Student: A lone histidine stands out among the serines and threonines of this site. What protein is it part of?

Tutor: The target is a DUF6299 domain-containing protein from an unclassified Phycicoccus, possibly just one domain of it. The site lies mostly on its strands.

Student: Here is the target sequence: MKLTHAVTLDAVGTLEAGAARLTGTYSCSGSGAVTVSISGSLTQGSDVEGISSPVDGVCDGAAHPWSLVMSGPSAFQPGPAQGEVTVSACAGAPCTHDTARGQVTLSPGA

And here is the starting design, a helical minibinder of 78 residues: SIREALYQLKIFLDMMARHARGRRRRAARRIQRLQRRAVRALDDEEYDEAEDLIDEIDDLLERYFPNFARFWRRARRR

Co-folded model of the target and the binder:
């Protein structure tokens, strides 16, 4: 059984009332029923961190957008932050994952 | 399934051990140890021990990572 997947992290995110919305793409290919989950974290400086609730994805071989809201006890600010997103895929017991990391520049919302 | 949920938990905890601070980081490390023990208990077919460990994990997740706790409960039922 082979599961293949990939994930990207966009270099710009949007501030939303102290939280940050990050976006990107993912894909997943595999045979059978495959459960896909996407989750992430964001840190800014030494003091601010946030995590997302995971979201479900699909494993159909096509690229899909993902969107996650990163929140934590302190507010994010405009400017550079460090992001991490993981796509994981499970076909029953066997699971695999892929991770993208990078700088995300947070901008104020419109 | 419980095994898929424990895998997702491992991914989340590895992320938190890298990025969380203070009480949340200490909680993540504690849950990591419980997660490893729960996987081992399931591998050894020690289902009572695994259930006890999973209950403790659930309590700590609700206290320190409540948004993930909701996801994790859903993932266990899948």
């Amino acid at each position: 059984m082979k599961l293949t997947h990939a994930v990207t992290l966009d270099a710009v995110g949007t501030l939303e009332a102290g939280a940050a919305r990050l976006t990107g793409t993912y894909s997943c290919s595999g045979s059978g029923a495959v459960t896909v989950s996407i989750s992430g974290s964001l840190t800014q400086g030494s003091d601010v961190e946030g995590i997302s609730s995971p979201v479900d994805g699909v494993c159909d071989g096509a690229a899909h957008p993902w969107s996650l809201v990163m929140s934590g006890p302190s507010a994010f600010q405009p400017g550079p932050a460090q992001g991490e997103v993981t796509v994981s895929a499970c076909a029953g017991a066997p699971c695999t994952h892929d991770t993208a990391r990078g700088q995300v520049t947070l901008s104020p919302g419109a | 399934s419980i095994r898929e949920a424990l895998y997702q938990l491992k991914i989340f905890l590895d992320m938190m051990a890298r990025h969380a601070r203070g009480r949340r980081r200490r909680a993540a490390r504690r849950i990591q140890r419980l997660q490893r023990r729960a996987v081992r208990a399931l591998d050894d077919e020690e289902y009572d021990e695994a259930e006890d460990l999973i209950d403790e994990i659930d309590d700590l997740l609700e206290r320190y990572f409540p948004n993930f706790a909701r996801f994790w409960r859903r993932a266990r039922r899948r």

How are edits to the binder judged?

Tutor: Each variant is compared with the baseline, the best design so far. Every structure and every outcome comes from prediction, and nothing is measured.

Student: What does Tyr7Met/Met15Leu do in the first helix?

Tutor: It scores below the baseline. Tyr7 lies against the target's Cys95 and Thr96 and hydrogen-bonds to that histidine, His97, while Met15 covers target Gly40 and Ser41. The variant has no reliable placement, and either edit could be responsible.

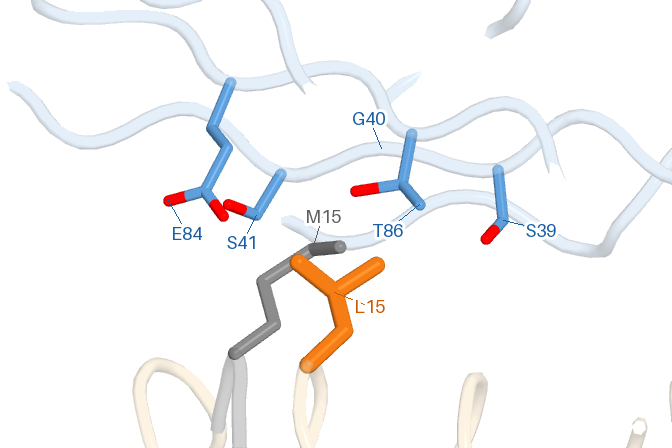
Met15Leu near target Gly40, Ser41 and Glu84, with the old side chain gray, the new one orange and target residues blue. Dashes in these pictures mark polar contacts in a single prediction; only those that persist from model to model count as bonds in the text.

Student: And Tyr7Thr by itself?

Tutor: Binding is predicted to be weaker, again with an uncertain pose. Threonine keeps a hydroxyl but is probably too short to replace the ring along target Cys95, Thr96 and His97.

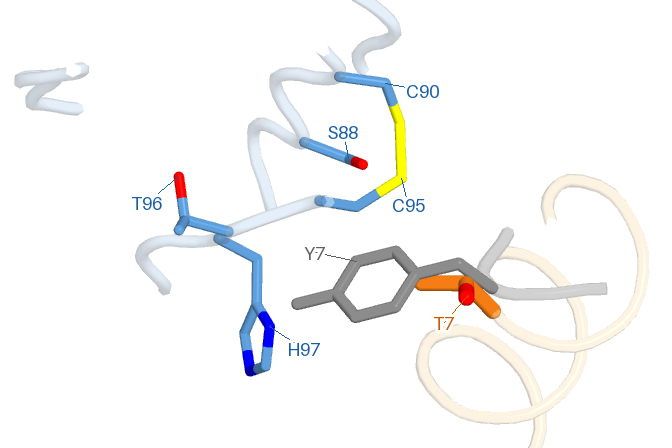
Tyr7Thr beside target Cys95, Thr96 and His97.

Student: What about Ile11Phe/Arg18His?

Tutor: That scores lower and cannot be placed with confidence. Ile11 rests on target Thr86 and His97, and Arg18 forms a salt bridge with target Glu84. Crowding or loss of charge could each matter.

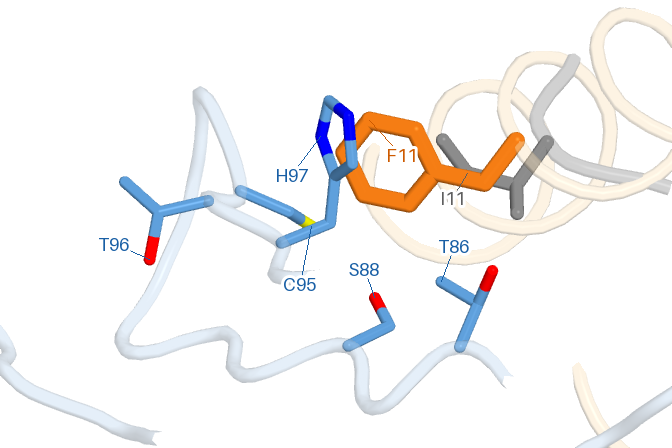
Ile11Phe with target Thr86, Ser88 and His97.

Student: How does Ile11His fare?

Tutor: It is predicted to bind more weakly, without a dependable pose. The patch at target Thr86 and His97 seems to prefer a branched aliphatic side chain to a ring.

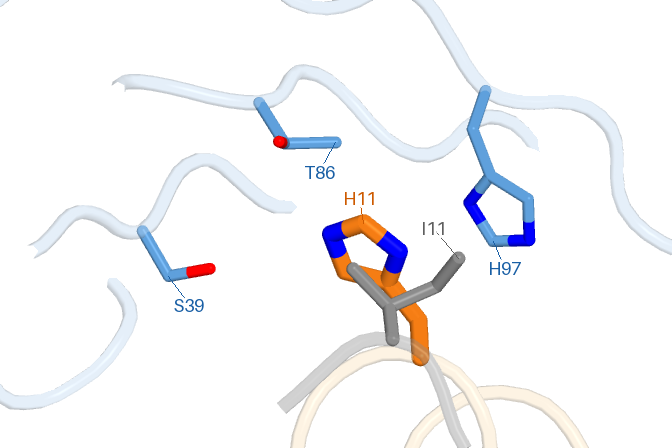
Ile11His with target Ser39, Thr86 and His97.

Student: And Asn67Arg, in the fourth helix?

Tutor: It scores about level, so the baseline stays. Both side chains only graze target Ser53, and the added charge finds no partner.

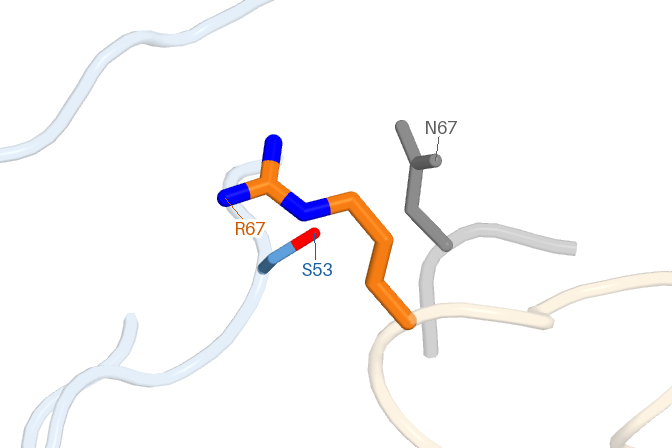
Asn67Arg near target Ser53.

Student: What happens with Gln8Arg/Phe68Tyr?

Tutor: It is predicted to bind more tightly and becomes the baseline. Gln8 hydrogen-bonds to target Ser88. Arg8 bonds to both side chain and backbone of target Thr35 and Ser88, and lies along Ser37 and Cys90. A long side chain with several donors suits this hydroxyl-rich surface. Tyr68 keeps the contact with target Pro54, so arginine looks the likelier contributor, though the edits are not separated.

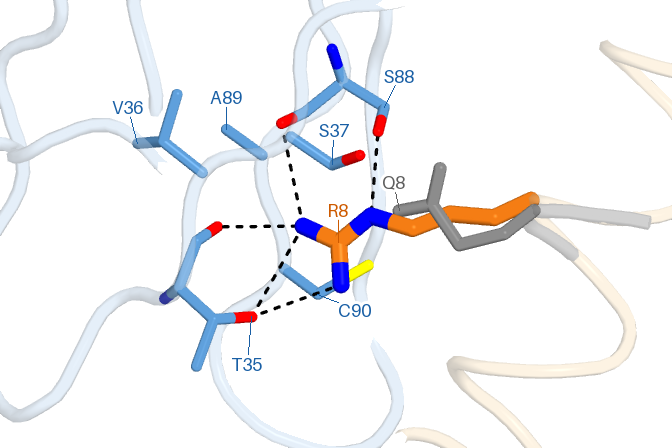
Gln8Arg among target Thr35, Ser37, Ser88 and Cys90.

Student: What of Phe71Trp, also in the fourth helix?

Tutor: It scores above the baseline and is carried forward. Phenylalanine touches target Ser37 and Pro54, tryptophan only Pro54. A broader ring may cover proline better, but the contacts alone don't explain the gain.

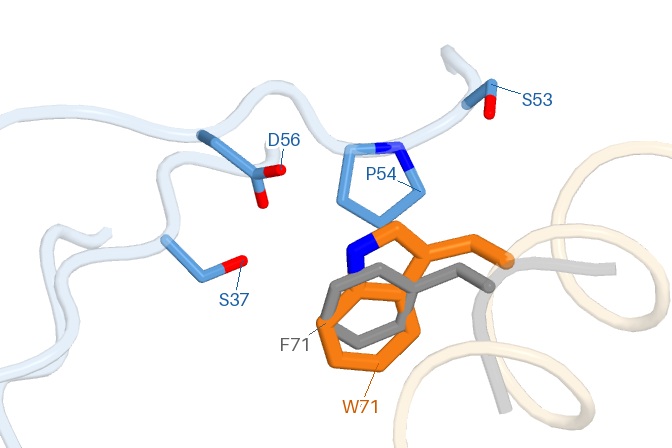
Phe71Trp near target Ser37 and Pro54.

Student: Suppose the edit is Arg8Leu?

Tutor: Predicted binding is much weaker. Leucine loses the hydrogen bonds to target Thr35 and Ser88 and merely brushes Ser37, Ser88 and Cys90. This isolates position 8 and suggests that it needs reach and hydrogen-bond donors.

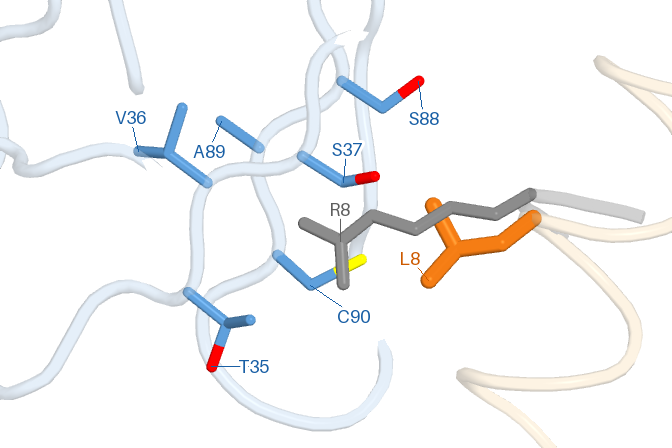
Arg8Leu among target Thr35, Ser37, Ser88 and Cys90.

Student: And Phe12Val/Ala20Arg?

Tutor: It scores far below the baseline. Phe12 leans on target Ile51, whereas valine only skims target Ser39. Arg20, in a binder loop, gains a salt bridge to target Glu49, but the binder's Arg78 loses one to target Asp56. The missing hydrophobic contact is a plausible cause, though not an isolated one.

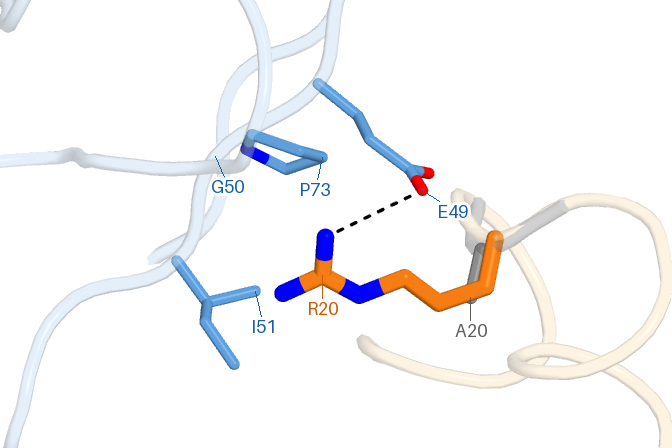
Ala20Arg near target Glu49 and Ile51.

Student: How about Arg8Glu/Phe12Tyr?

Tutor: That is predicted to bind far more weakly. Glutamate trades arginine's network for a hydrogen bond to target Ser37, while Tyr12 still meets target Ile51. Given the leucine result, losing arginine is the stronger suspect.

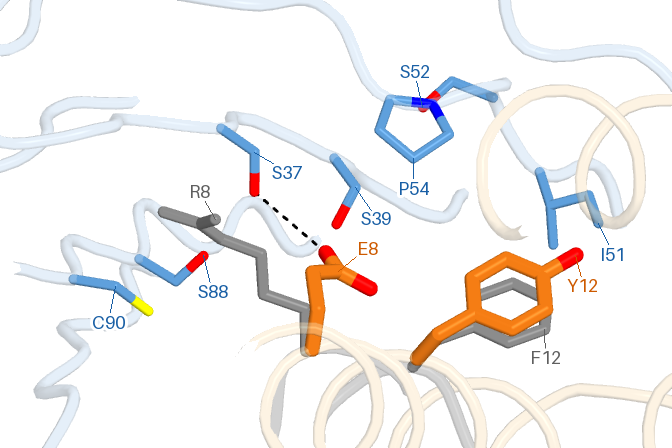
Arg8Glu/Phe12Tyr with target Ser37, Ile51, Ser88 and Cys90.

Student: What does Glu4Lys/Arg24Lys give?

Tutor: A much lower score and no trustworthy pose. Glu4, early in the first helix, sits against target Cys90, Gly92 and Cys95 and bonds to the Gly92 backbone. Arg24, in the second helix, pairs with target Glu49 and touches Pro73. Either change could disturb the fit.

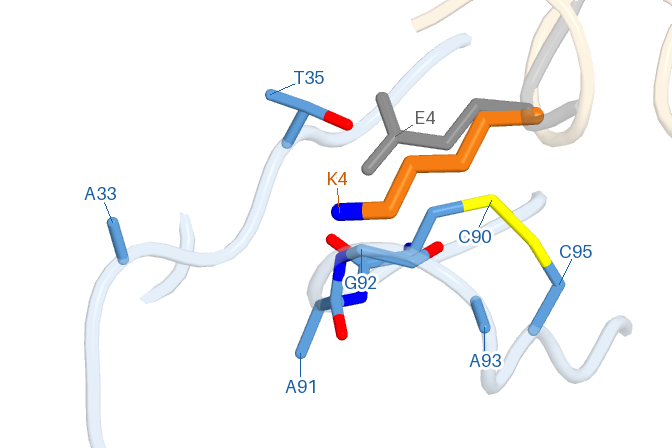
Glu4Lys overlaid on the baseline's pose, near target Cys90, Gly92 and Cys95.

Student: And Arg3Lys, near the binder's N-terminus?

Tutor: Predicted binding is essentially unchanged, and the edit is not kept. Neither residue makes a steady contact with the target, and the charge is conserved.

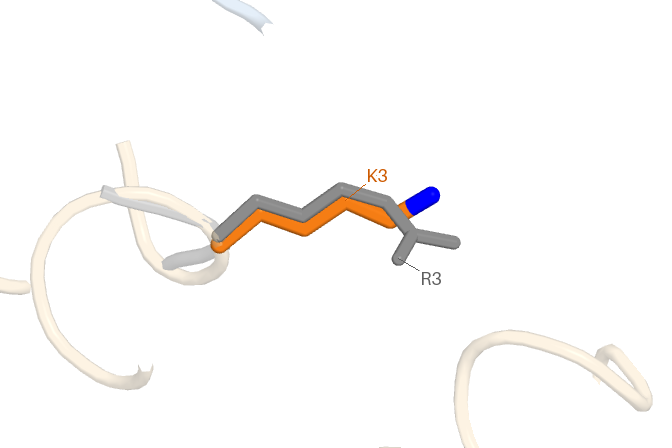
Arg3Lys, with no target residue close enough to draw.

Student: What about Arg18Met?

Tutor: It scores below the baseline. Methionine gives up the salt bridge to target Glu84 and makes no lasting contact. That bridge apparently outweighs any repulsion between Arg18 and the target's nearby Arg101.

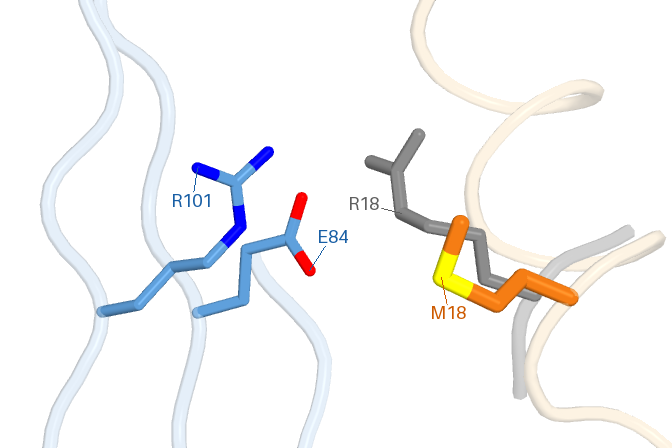
Arg18Met near target Glu84 and Arg101.

Student: And next door, His19Asn?

Tutor: Tighter binding is predicted, making this the new baseline. Histidine touches target Thr43 and hydrogen-bonds to Glu84. Asparagine keeps the Glu84 bond and adds one to target Ser41, settling against it. The compact amide, both donor and acceptor, seems to fit these polar neighbors better.

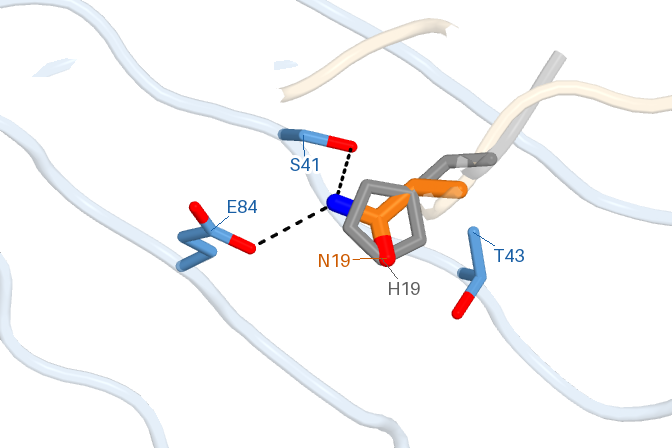
His19Asn with target Ser41, Thr43 and Glu84.

Student: How does Glu4Ala/Trp71Phe compare?

Tutor: It scores about the same, so neither edit is adopted. Ala4 keeps target Cys90 but loses Gly92, and Phe71 regains target Ser37. Since tryptophan is favored earlier, a benefit from alanine may be offsetting its removal.

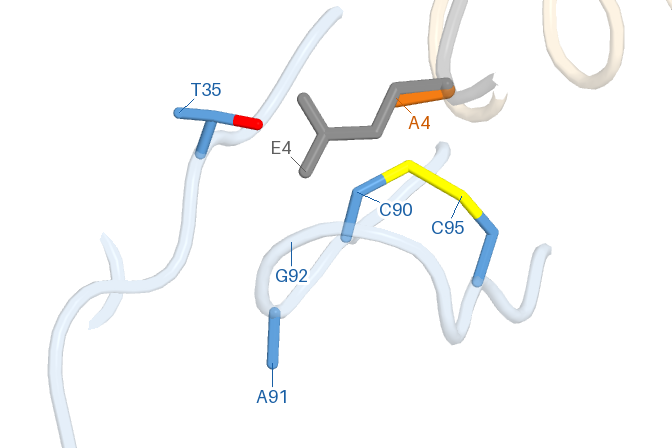
Glu4Ala near target Cys90 and Gly92.

Student: And Arg8Tyr/Arg18Gln?

Tutor: It falls far below the baseline, and its placement is unreliable. It removes both the arginine bonded to target Thr35 and Ser88 and the one paired with target Glu84. Replacing either alone is costly in earlier variants, so both may contribute.

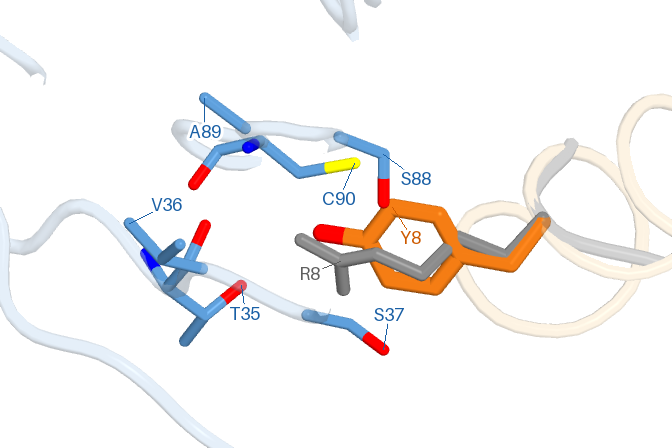
Arg8Tyr overlaid on the baseline's pose, near target Thr35, Ser37 and Ser88.

Student: What does Tyr7Asn do?

Tutor: It is predicted to bind more weakly. Asparagine keeps target Cys95 and bonds to the backbone of Ala93, but loses Thr96 and His97. As with threonine, a small polar residue seems a poor substitute for the ring.

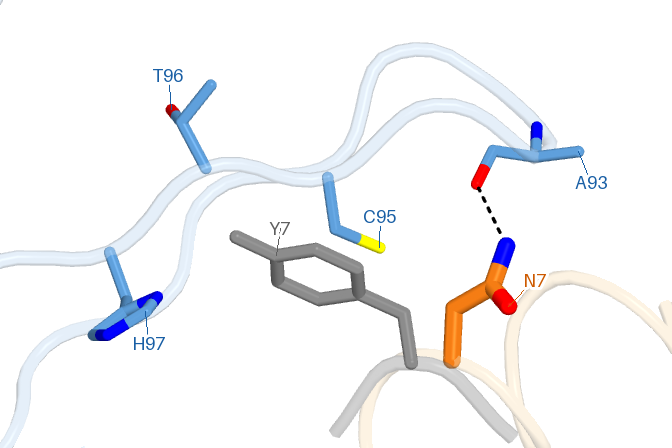
Tyr7Asn with target Ala93, Cys95, Thr96 and His97.

Student: And Tyr7Phe/Asn19His?

Tutor: The pair scores lower. Phe7 covers target Cys95, Thr96 and His97 but cannot hydrogen-bond, and His19 gives up the bond to target Ser41. Undoing the asparagine could explain the drop by itself, so the worth of tyrosine's hydroxyl stays open.

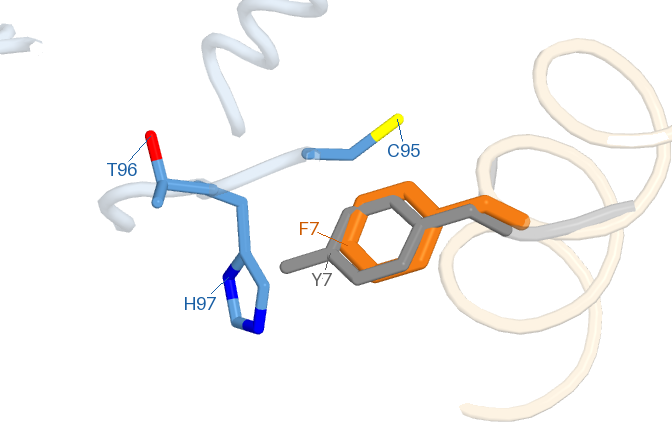
Tyr7Phe beside target Cys95, Thr96 and His97.

Student: What about Glu4Ala/Ile31Met?

Tutor: It is predicted to bind more tightly and replaces the baseline. Ala4 again keeps target Cys90 and loses Gly92. Position 31, in the second helix, has no steady target contact before or after. Elsewhere, Tyr7 closes onto target His97, Asn19 onto target Thr43 and Asn67 onto target Ile51. The binder may seat slightly differently, but neither edit can be credited alone.

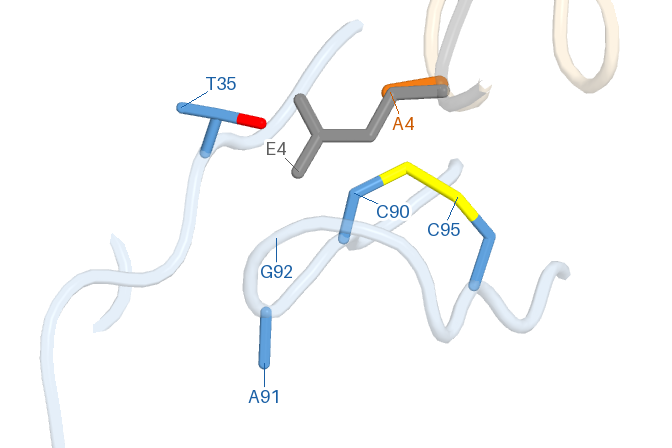
Glu4Ala with target Thr35, Cys90, Gly92 and Cys95.

Student: Which design is best overall?

Tutor: That one, carrying Glu4Ala/Gln8Arg/His19Asn/Ile31Met/Phe68Tyr/Phe71Trp. It scores far above the start, and its predicted interface is confident. Its sequence is: SIRAALYRLKIFLDMMARNARGRRRRAARRMQRLQRRAVRALDDEEYDEAEDLIDEIDDLLERYFPNYARWWRRARRR

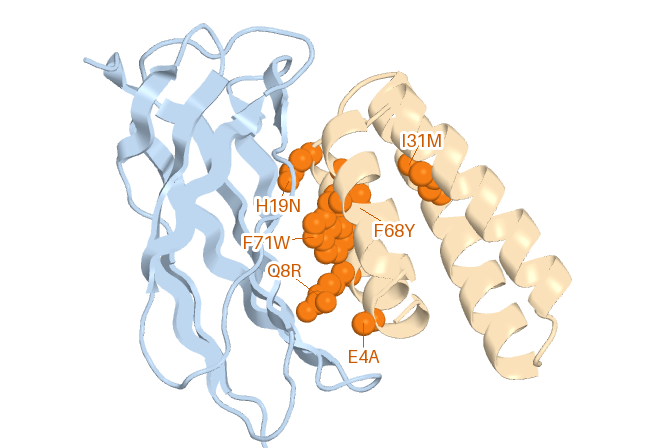
The final complex, with the target pale blue, the binder pale orange and side chains that differ from the start as orange spheres.

Student: So what does this target want from a binder?

Tutor: The predictions favor a first helix laid across the strands, with Arg8 donating hydrogen bonds to target Thr35 and Ser88. Beside it, they favor tyrosine at 7 and isoleucine at 11, both against target His97. Further along, Arg18 supplies a positive charge for target Glu84, and Asn19 a small amide linking target Ser41 and Glu84.

The binder's Phe12 and Met16 cover target Ile51, Met15 lies over target Gly40, and Arg24 pairs with target Glu49, though none is tested alone. In the fourth helix, Tyr68 and Trp71 meet target Pro54, with tryptophan preferred to phenylalanine at 71. Position 4 can be small, and positions 3 and 67 tolerate the swaps tried.

The predictions argue against giving up arginine at 8 or 18, putting a small polar residue at 7 or a ring at 11, and, less certainly, shrinking Phe12.